Side-chain swaps in a minibinder against AP complex subunit sigma

The target was AP complex subunit sigma from Mesangiospermae.

Target sequence: MIQAVMVISTQGKPRLLKFYNFQPPEKHQELVRGVFQLLSARPENVSNFVEADAIFGPGAKLVYKHLATLYFVFIFDSSENELAMLDLVQVFVETLDRCFKNVCELDIVFNFNKLHTILDEMILGGQVIETSSEQIVKSVEEIARLEKQSSTASIIPKSISDRFSR

Starting binder sequence: GSAEAEEFLEYARENDPDDADFYEALLDRIEREGRNLLEQYTGFMREYMLQLFGGDEEAVDLFFDAVEALAQ

Nothing was tested at the bench, and all structures and binding outcomes here are computed predictions.

The first variant changed the binder's aspartate 16 to glycine and aspartate 19 to serine. These loop residues had formed salt bridges with the target's Lys13 and Arg15, respectively. The pair was predicted to impair binding relative to the starting design, which remained the running best. Neither replacement held a steady contact, and the binder shifted. Its Asp18 took over the bridge to Arg15, but apparently could not make up for the missing charges.

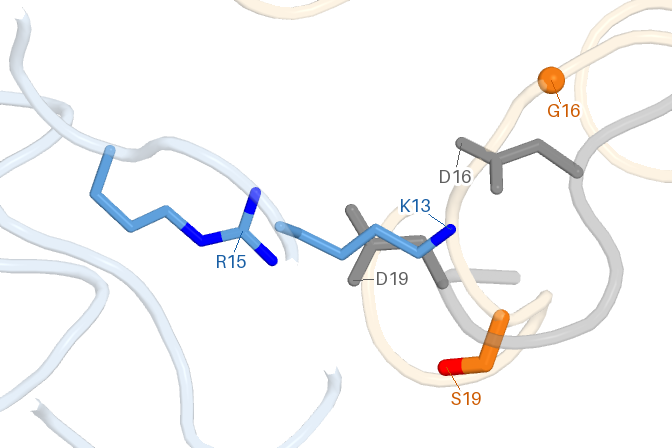
Aspartate 16 to glycine and aspartate 19 to serine near the target's Lys13 and Arg15, with old side chains gray, new ones orange and target residues blue. Throughout, dashed lines are the polar contacts of just the one model drawn; some don't hold up in repeat predictions, and the text doesn't count them.

In the binder's fourth helix, aspartate 65 to glycine removed a salt bridge partner of the target's Arg166. The swap was predicted to be harmless but brought no gain, and it was not kept. Gly65 made no steady contact, suggesting that the bridge had contributed little.

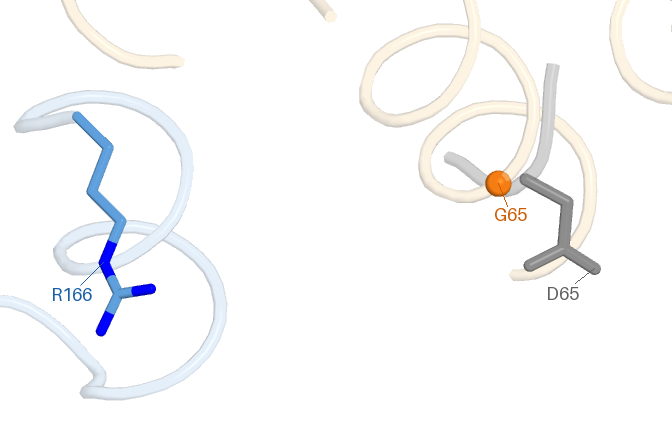
Aspartate 65 to glycine, with the target's Arg166.

The next variant combined phenylalanine 22 to tyrosine, glycine 43 to serine and aspartate 65 to glutamate. Phe22, in the second helix, had rested against the target's Arg15, Glu105, Leu106 and Val109, while Gly43 grazed Phe112 and Asp65 paired with Arg166. This set was expected to hurt and was dropped. Tyr22 kept its packing and hydrogen-bonded to the target's Glu105 backbone, Ser43 had no steady partner, and Glu65 lay against Phe164. The binder moved and lost hydrophobic contacts elsewhere, which may have outweighed the new bond.

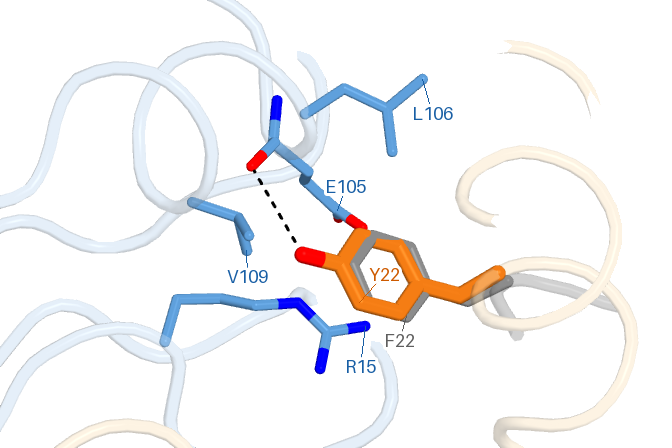
Phenylalanine 22 to tyrosine, with the target's Arg15, Glu105, Leu106 and Val109.

Aspartate 18 to leucine was paired with leucine 52 to arginine. Asp18 had only brushed the target's Gln11 and Lys13, whereas Leu52, in the third helix, lay against Arg15 and Val109. Predicted binding was severely impaired, and the variant was discarded. It could not be placed reliably on the target. Repulsion between the new arginine and the target's Arg15 was one possible cause.

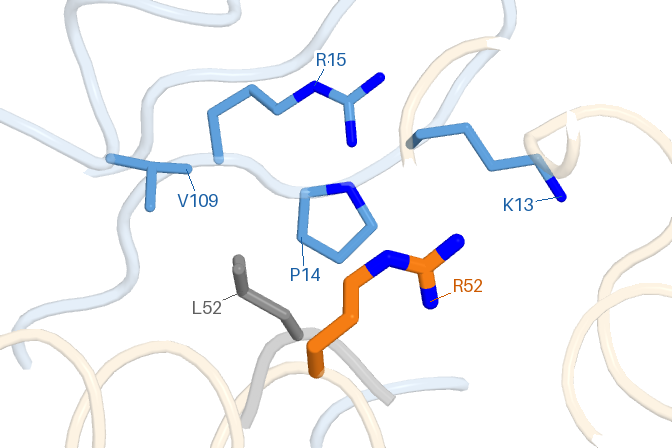
Leucine 52 to arginine, with the target's Lys13, Pro14, Arg15 and Val109.

Phenylalanine 22 to tyrosine returned with leucine 52 to valine and glutamate 68 to alanine. Phe22 and Leu52 had both touched the target's Arg15 and Val109, while Glu68 had no steady partner. The combination was expected to hurt greatly, so the starting design stood. With no trustworthy bound arrangement, there were no contacts to explain the loss or assign it to one swap.

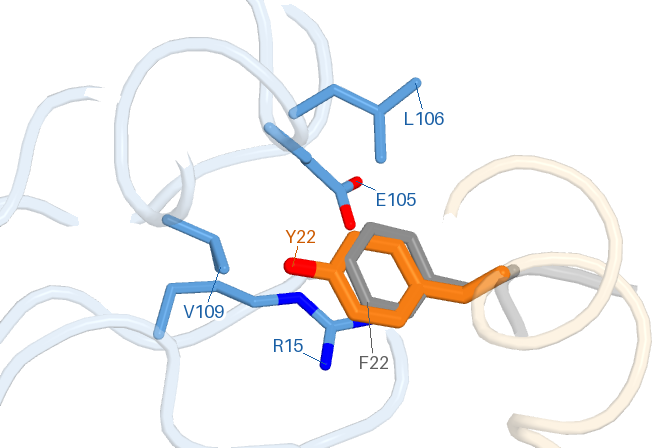
Phenylalanine 22 to tyrosine, with the target's Arg15, Glu105, Leu106 and Val109.

Glycine 54 to glutamate added a side chain in a binder loop that had just reached the target's Gln29. It was predicted to improve binding, and this variant became the running best. The binder repositioned, with Glu54 lying against the target's Pro14 and Gln29. The gain probably came from covering surface that glycine could not.

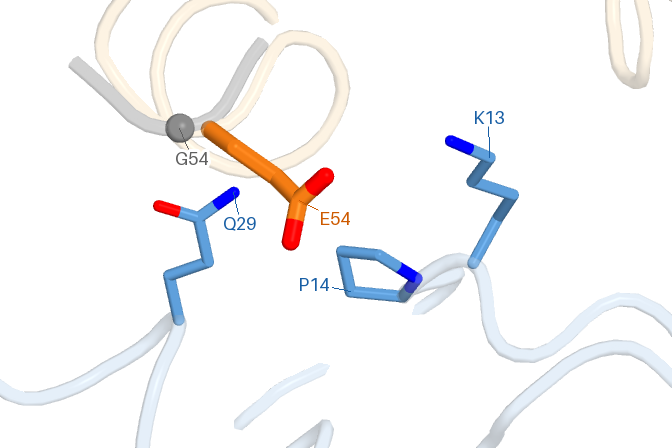
Glycine 54 to glutamate, with the target's Lys13, Pro14 and Gln29.

Arginine 29 to serine was then combined with glutamate 54 to serine. Arg29, in the second helix, had formed a salt bridge with the target's Asp107 and leaned on Phe110, while Glu54 touched Pro14 and Gln29. The pair was predicted to be very harmful and was rejected. The serines still met the target's Phe110 and Gln29, but the bridge and the Pro14 contact were gone. Either loss could have mattered.

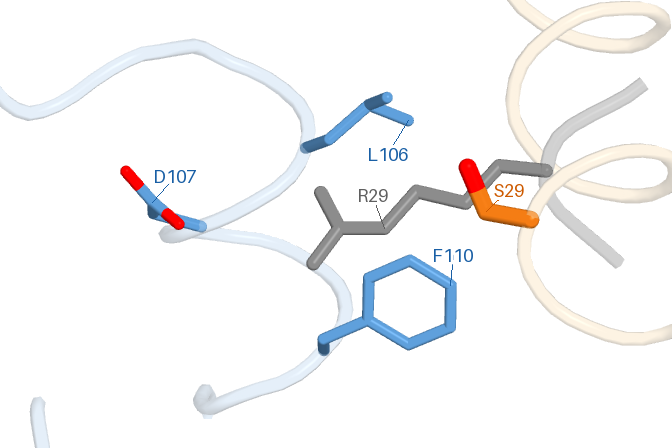
Arginine 29 to serine, with the target's Leu106, Asp107 and Phe110.

Phenylalanine 22 to arginine, made alone, replaced the ring nestled among the target's Arg15, Glu105, Leu106 and Val109. A large loss of binding was predicted, and the running best was unchanged. No dependable complex emerged. A flexible, positive side chain probably suited neither the greasy Leu106 and Val109 surface nor the neighboring Arg15.

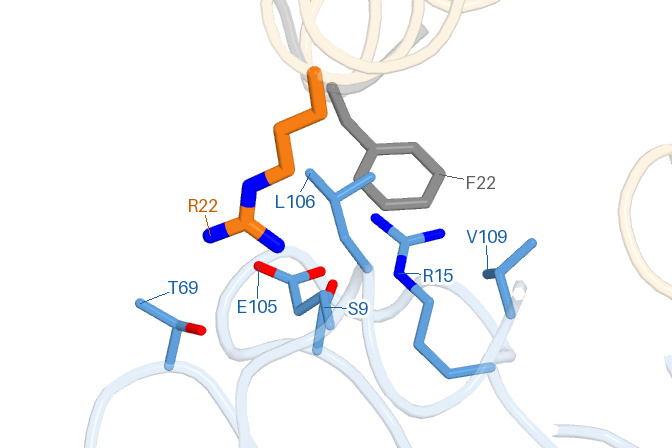
Phenylalanine 22 to arginine, with the variant laid onto the earlier pose near the target's Arg15, Glu105, Leu106 and Val109.

Another variant carried leucine 37 to arginine, glutamate 39 to phenylalanine and leucine 52 to valine. Loop residue Leu37 had touched the target's Phe110, Glu39 had no steady partner, and Leu52 met Arg15 and Val109. Together the swaps were expected to help, and all entered the running best. Arg37 kept the contact with the target's Phe110 and hydrogen-bonded to Asn111, Phe39 made no steady contact, and the Val52 backbone bonded to Gln29. The binder's Arg29 and Met45 also gained packing on the target's Leu106 and Val109, respectively, so the benefit may have come from a general reseating. Valine at 52 was evidently tolerable in this setting.

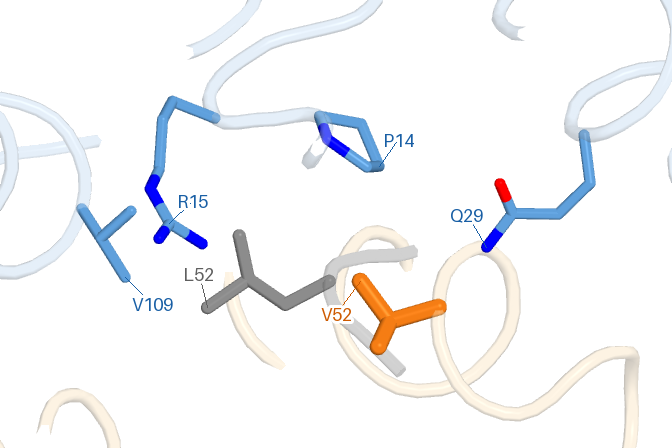
Leucine 52 to valine, with the target's Pro14, Arg15, Gln29 and Val109.

Aspartate 19 to glutamate, arginine 37 to glutamate and tyrosine 48 to histidine came next. Asp19 had paired with the target's Arg15, Arg37 had touched Phe110 and Asn111, and Tyr48, in the third helix, had spanned Pro14, Arg15, Val109 and Phe112. The set was predicted to impair binding and was not retained. Glu19 preserved the bridge, but Glu37 made only a backbone hydrogen bond to the target's Asn113. His48 lost the tyrosine's hydrogen bonds and touched only Arg15 and Phe112, so its smaller ring may have filled the site less well.

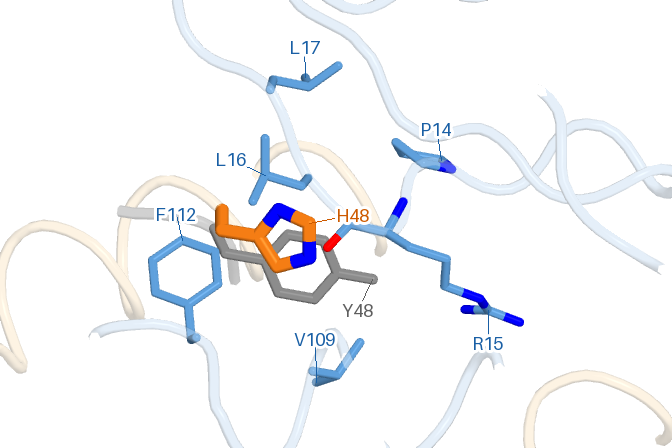
Tyrosine 48 to histidine, with the target's Pro14, Arg15, Val109 and Phe112.

Aspartate 19 to glutamate was also tried with glutamine 51 to leucine. Asp19 had contacted the target's Lys13 and Arg15, while Gln51, in the third helix, touched Leu17 and hydrogen-bonded to His28. This variant was expected to hurt and was set aside. Glu19 again kept its contacts. Leu51 lay against the target's Pro14, His28 and Gln29 but could not form the side-chain hydrogen bond, a plausible source of the loss.

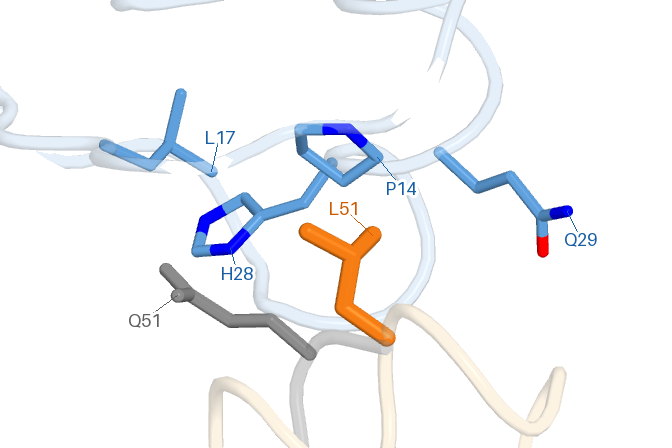
Glutamine 51 to leucine, with the target's Pro14, Leu17, His28 and Gln29.

Those same swaps, aspartate 19 to glutamate and glutamine 51 to leucine, were joined by arginine 29 to isoleucine. Arg29 had lain across the target's Leu106 and Phe110 while pairing with Asp107. Predicted binding fell far below the running best, further than with the pair alone, and the variant was dropped. Ile29 kept the packing but not the bridge, and Leu51 moved off the target's His28. As with serine at 29, the result suggested that the positive charge mattered.

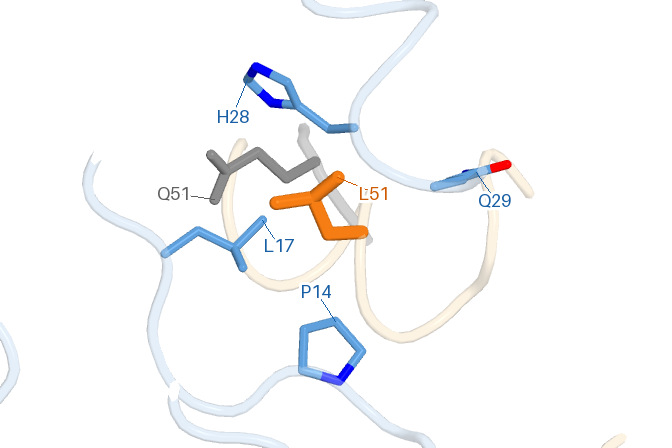
Glutamine 51 to leucine, with the target's Pro14, Leu17, His28 and Gln29.

Alanine 25 to glutamate altered a second-helix residue that had skimmed the target's Leu106. It was predicted to leave binding essentially unchanged and was not adopted. Glu25 made equally slight contact, probably because the longer side chain could point toward solvent.

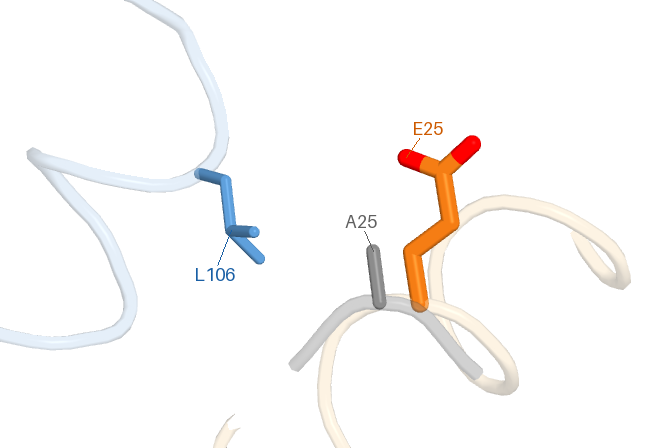
Alanine 25 to glutamate, with the target's Leu106.

Phenylalanine 44 to glutamate was combined with aspartate 65 to glutamate. Phe44, in the third helix, had rested on the target's Phe112, Asn113 and His116, while Asp65 by now had no steady partner. The pair was predicted to improve binding and became the running best. Glu44 still touched the target's Phe112 and His116, though it sat near the like-charged Asp120, and Glu65 made no steady contact. The gain may have been indirect. As the binder shifted, its Ala25 settled on the target's Leu106, and its Tyr41 met Phe112 and hydrogen-bonded to the Val109 backbone.

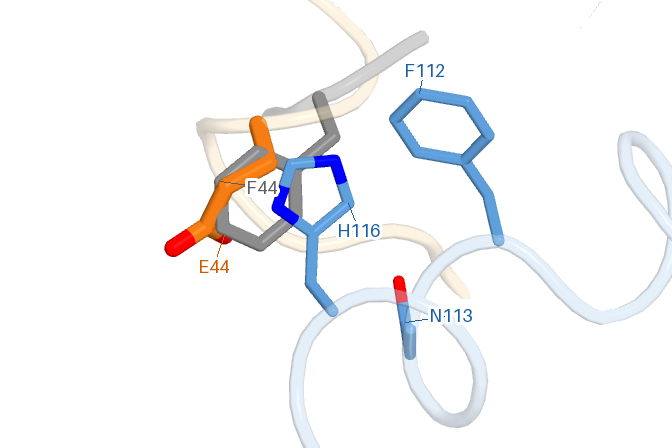
Phenylalanine 44 to glutamate, with the target's Phe112, Asn113 and His116.

Glutamate 33 to threonine shortened a second-helix side chain that had lain against the target's Phe110. It was expected to hurt badly and was rejected. Thr33 still reached Phe110, so the local contact did not explain the loss. The binder moved, however, and gave up the recently gained contacts of its Ala25 and Tyr41, suggesting that the short, branched residue disturbed the wider fit.

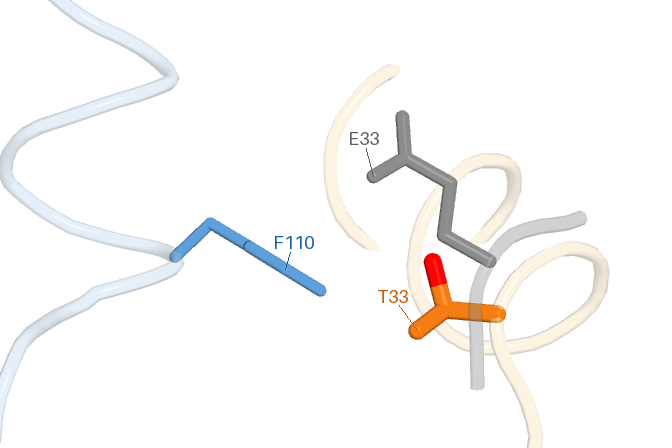
Glutamate 33 to threonine, with the target's Phe110.

Leucine 38 to phenylalanine enlarged a loop residue that had only glancing contact with the target's Ser151, Ile155 and Ile156. The swap was predicted to be harmful and was not kept. Phe38 moved onto the target's Phe110, while the binder's Phe39 lost its place there and its Gln40 lost a backbone bond to the target's Asn113. The neighboring rings may have competed for one surface.

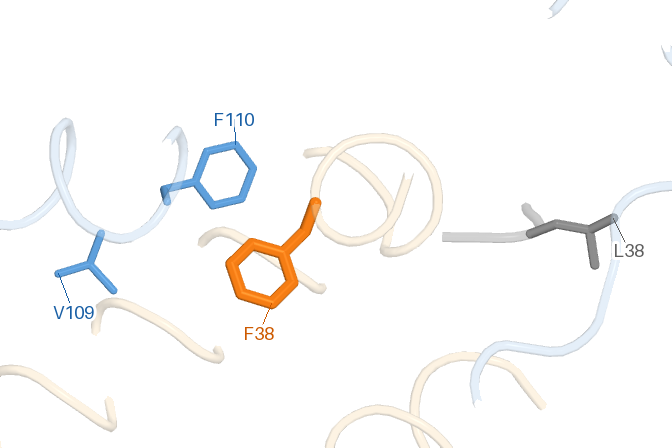
Leucine 38 to phenylalanine, with the old binder laid onto the new pose near the target's Val109 and Phe110.

Phenylalanine 39 to glutamate and glutamate 44 to phenylalanine restored two starting residues, alongside valine 60 to alanine. Phe39 had touched the target's Phe110, Glu44 had met Phe112 and His116, and Val60 had no steady partner. The set was predicted to impair binding greatly and was discarded. Phe44 lay against the target's Phe112 and Asn113, while Glu39 and Ala60 made no steady contact. The binder's Ala25 and Tyr41 again lost contacts, which may have compounded the loss of the ring at 39.

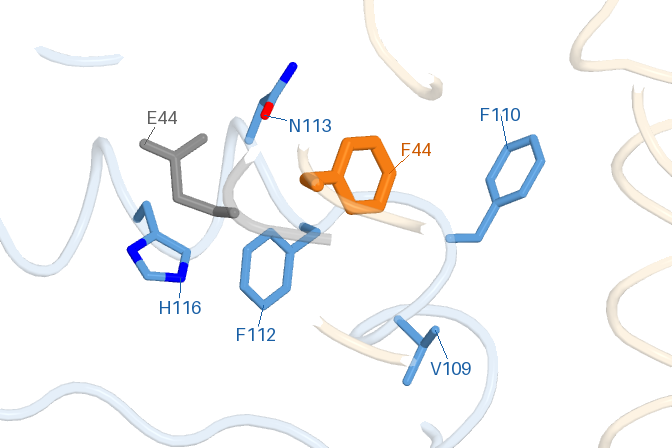
Glutamate 44 to phenylalanine, with the target's Val109, Phe110, Phe112, Asn113 and His116.

The overall best design therefore differed from the start by Arg37, Phe39, Glu44, Val52, Glu54 and Glu65. It had a confidently modelled interface and was predicted to bind far better than the starting design.

Final binder sequence: GSAEAEEFLEYARENDPDDADFYEALLDRIEREGRNRLFQYTGEMREYMLQVFEGDEEAVDLFFEAVEALAQ

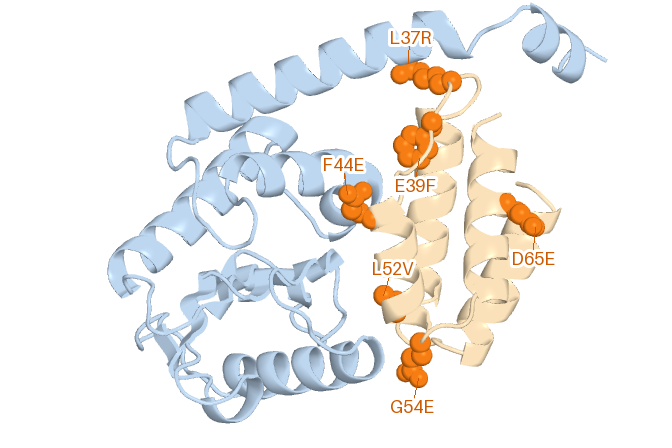
The final complex, with the target pale blue, the binder pale orange and side chains that differ from the start as orange spheres.

Overall, the predictions favored a binder that covered the target's hydrophobic Leu106, Val109, Phe110 and Phe112. The binder did this with aromatic residues at 22, 39, 41 and 48, aliphatic Leu26, Ile30 and Met45, and the long side chain of Glu33. Around that patch, the favored designs had aspartates at 16 and 19 for the target's Lys13 and Arg15, arginine at 29 for Asp107, and glutamine at 51 for His28. Hydrogen bonds from binder loop residues 40 to 42 held the target's Asn113 and nearby backbone. Glutamate at 54 was favored over glycine, although its initial contacts did not persist, and glutamate at 44 was favored as part of a pair.

The predictions argued against arginine at binder position 22, threonine at 33, phenylalanine at 38 and loss of the charge at 29. Tyrosine at 22, histidine at 48, leucine at 51 and arginine at 52 appeared only in unfavorable combinations, so their individual effects remained uncertain.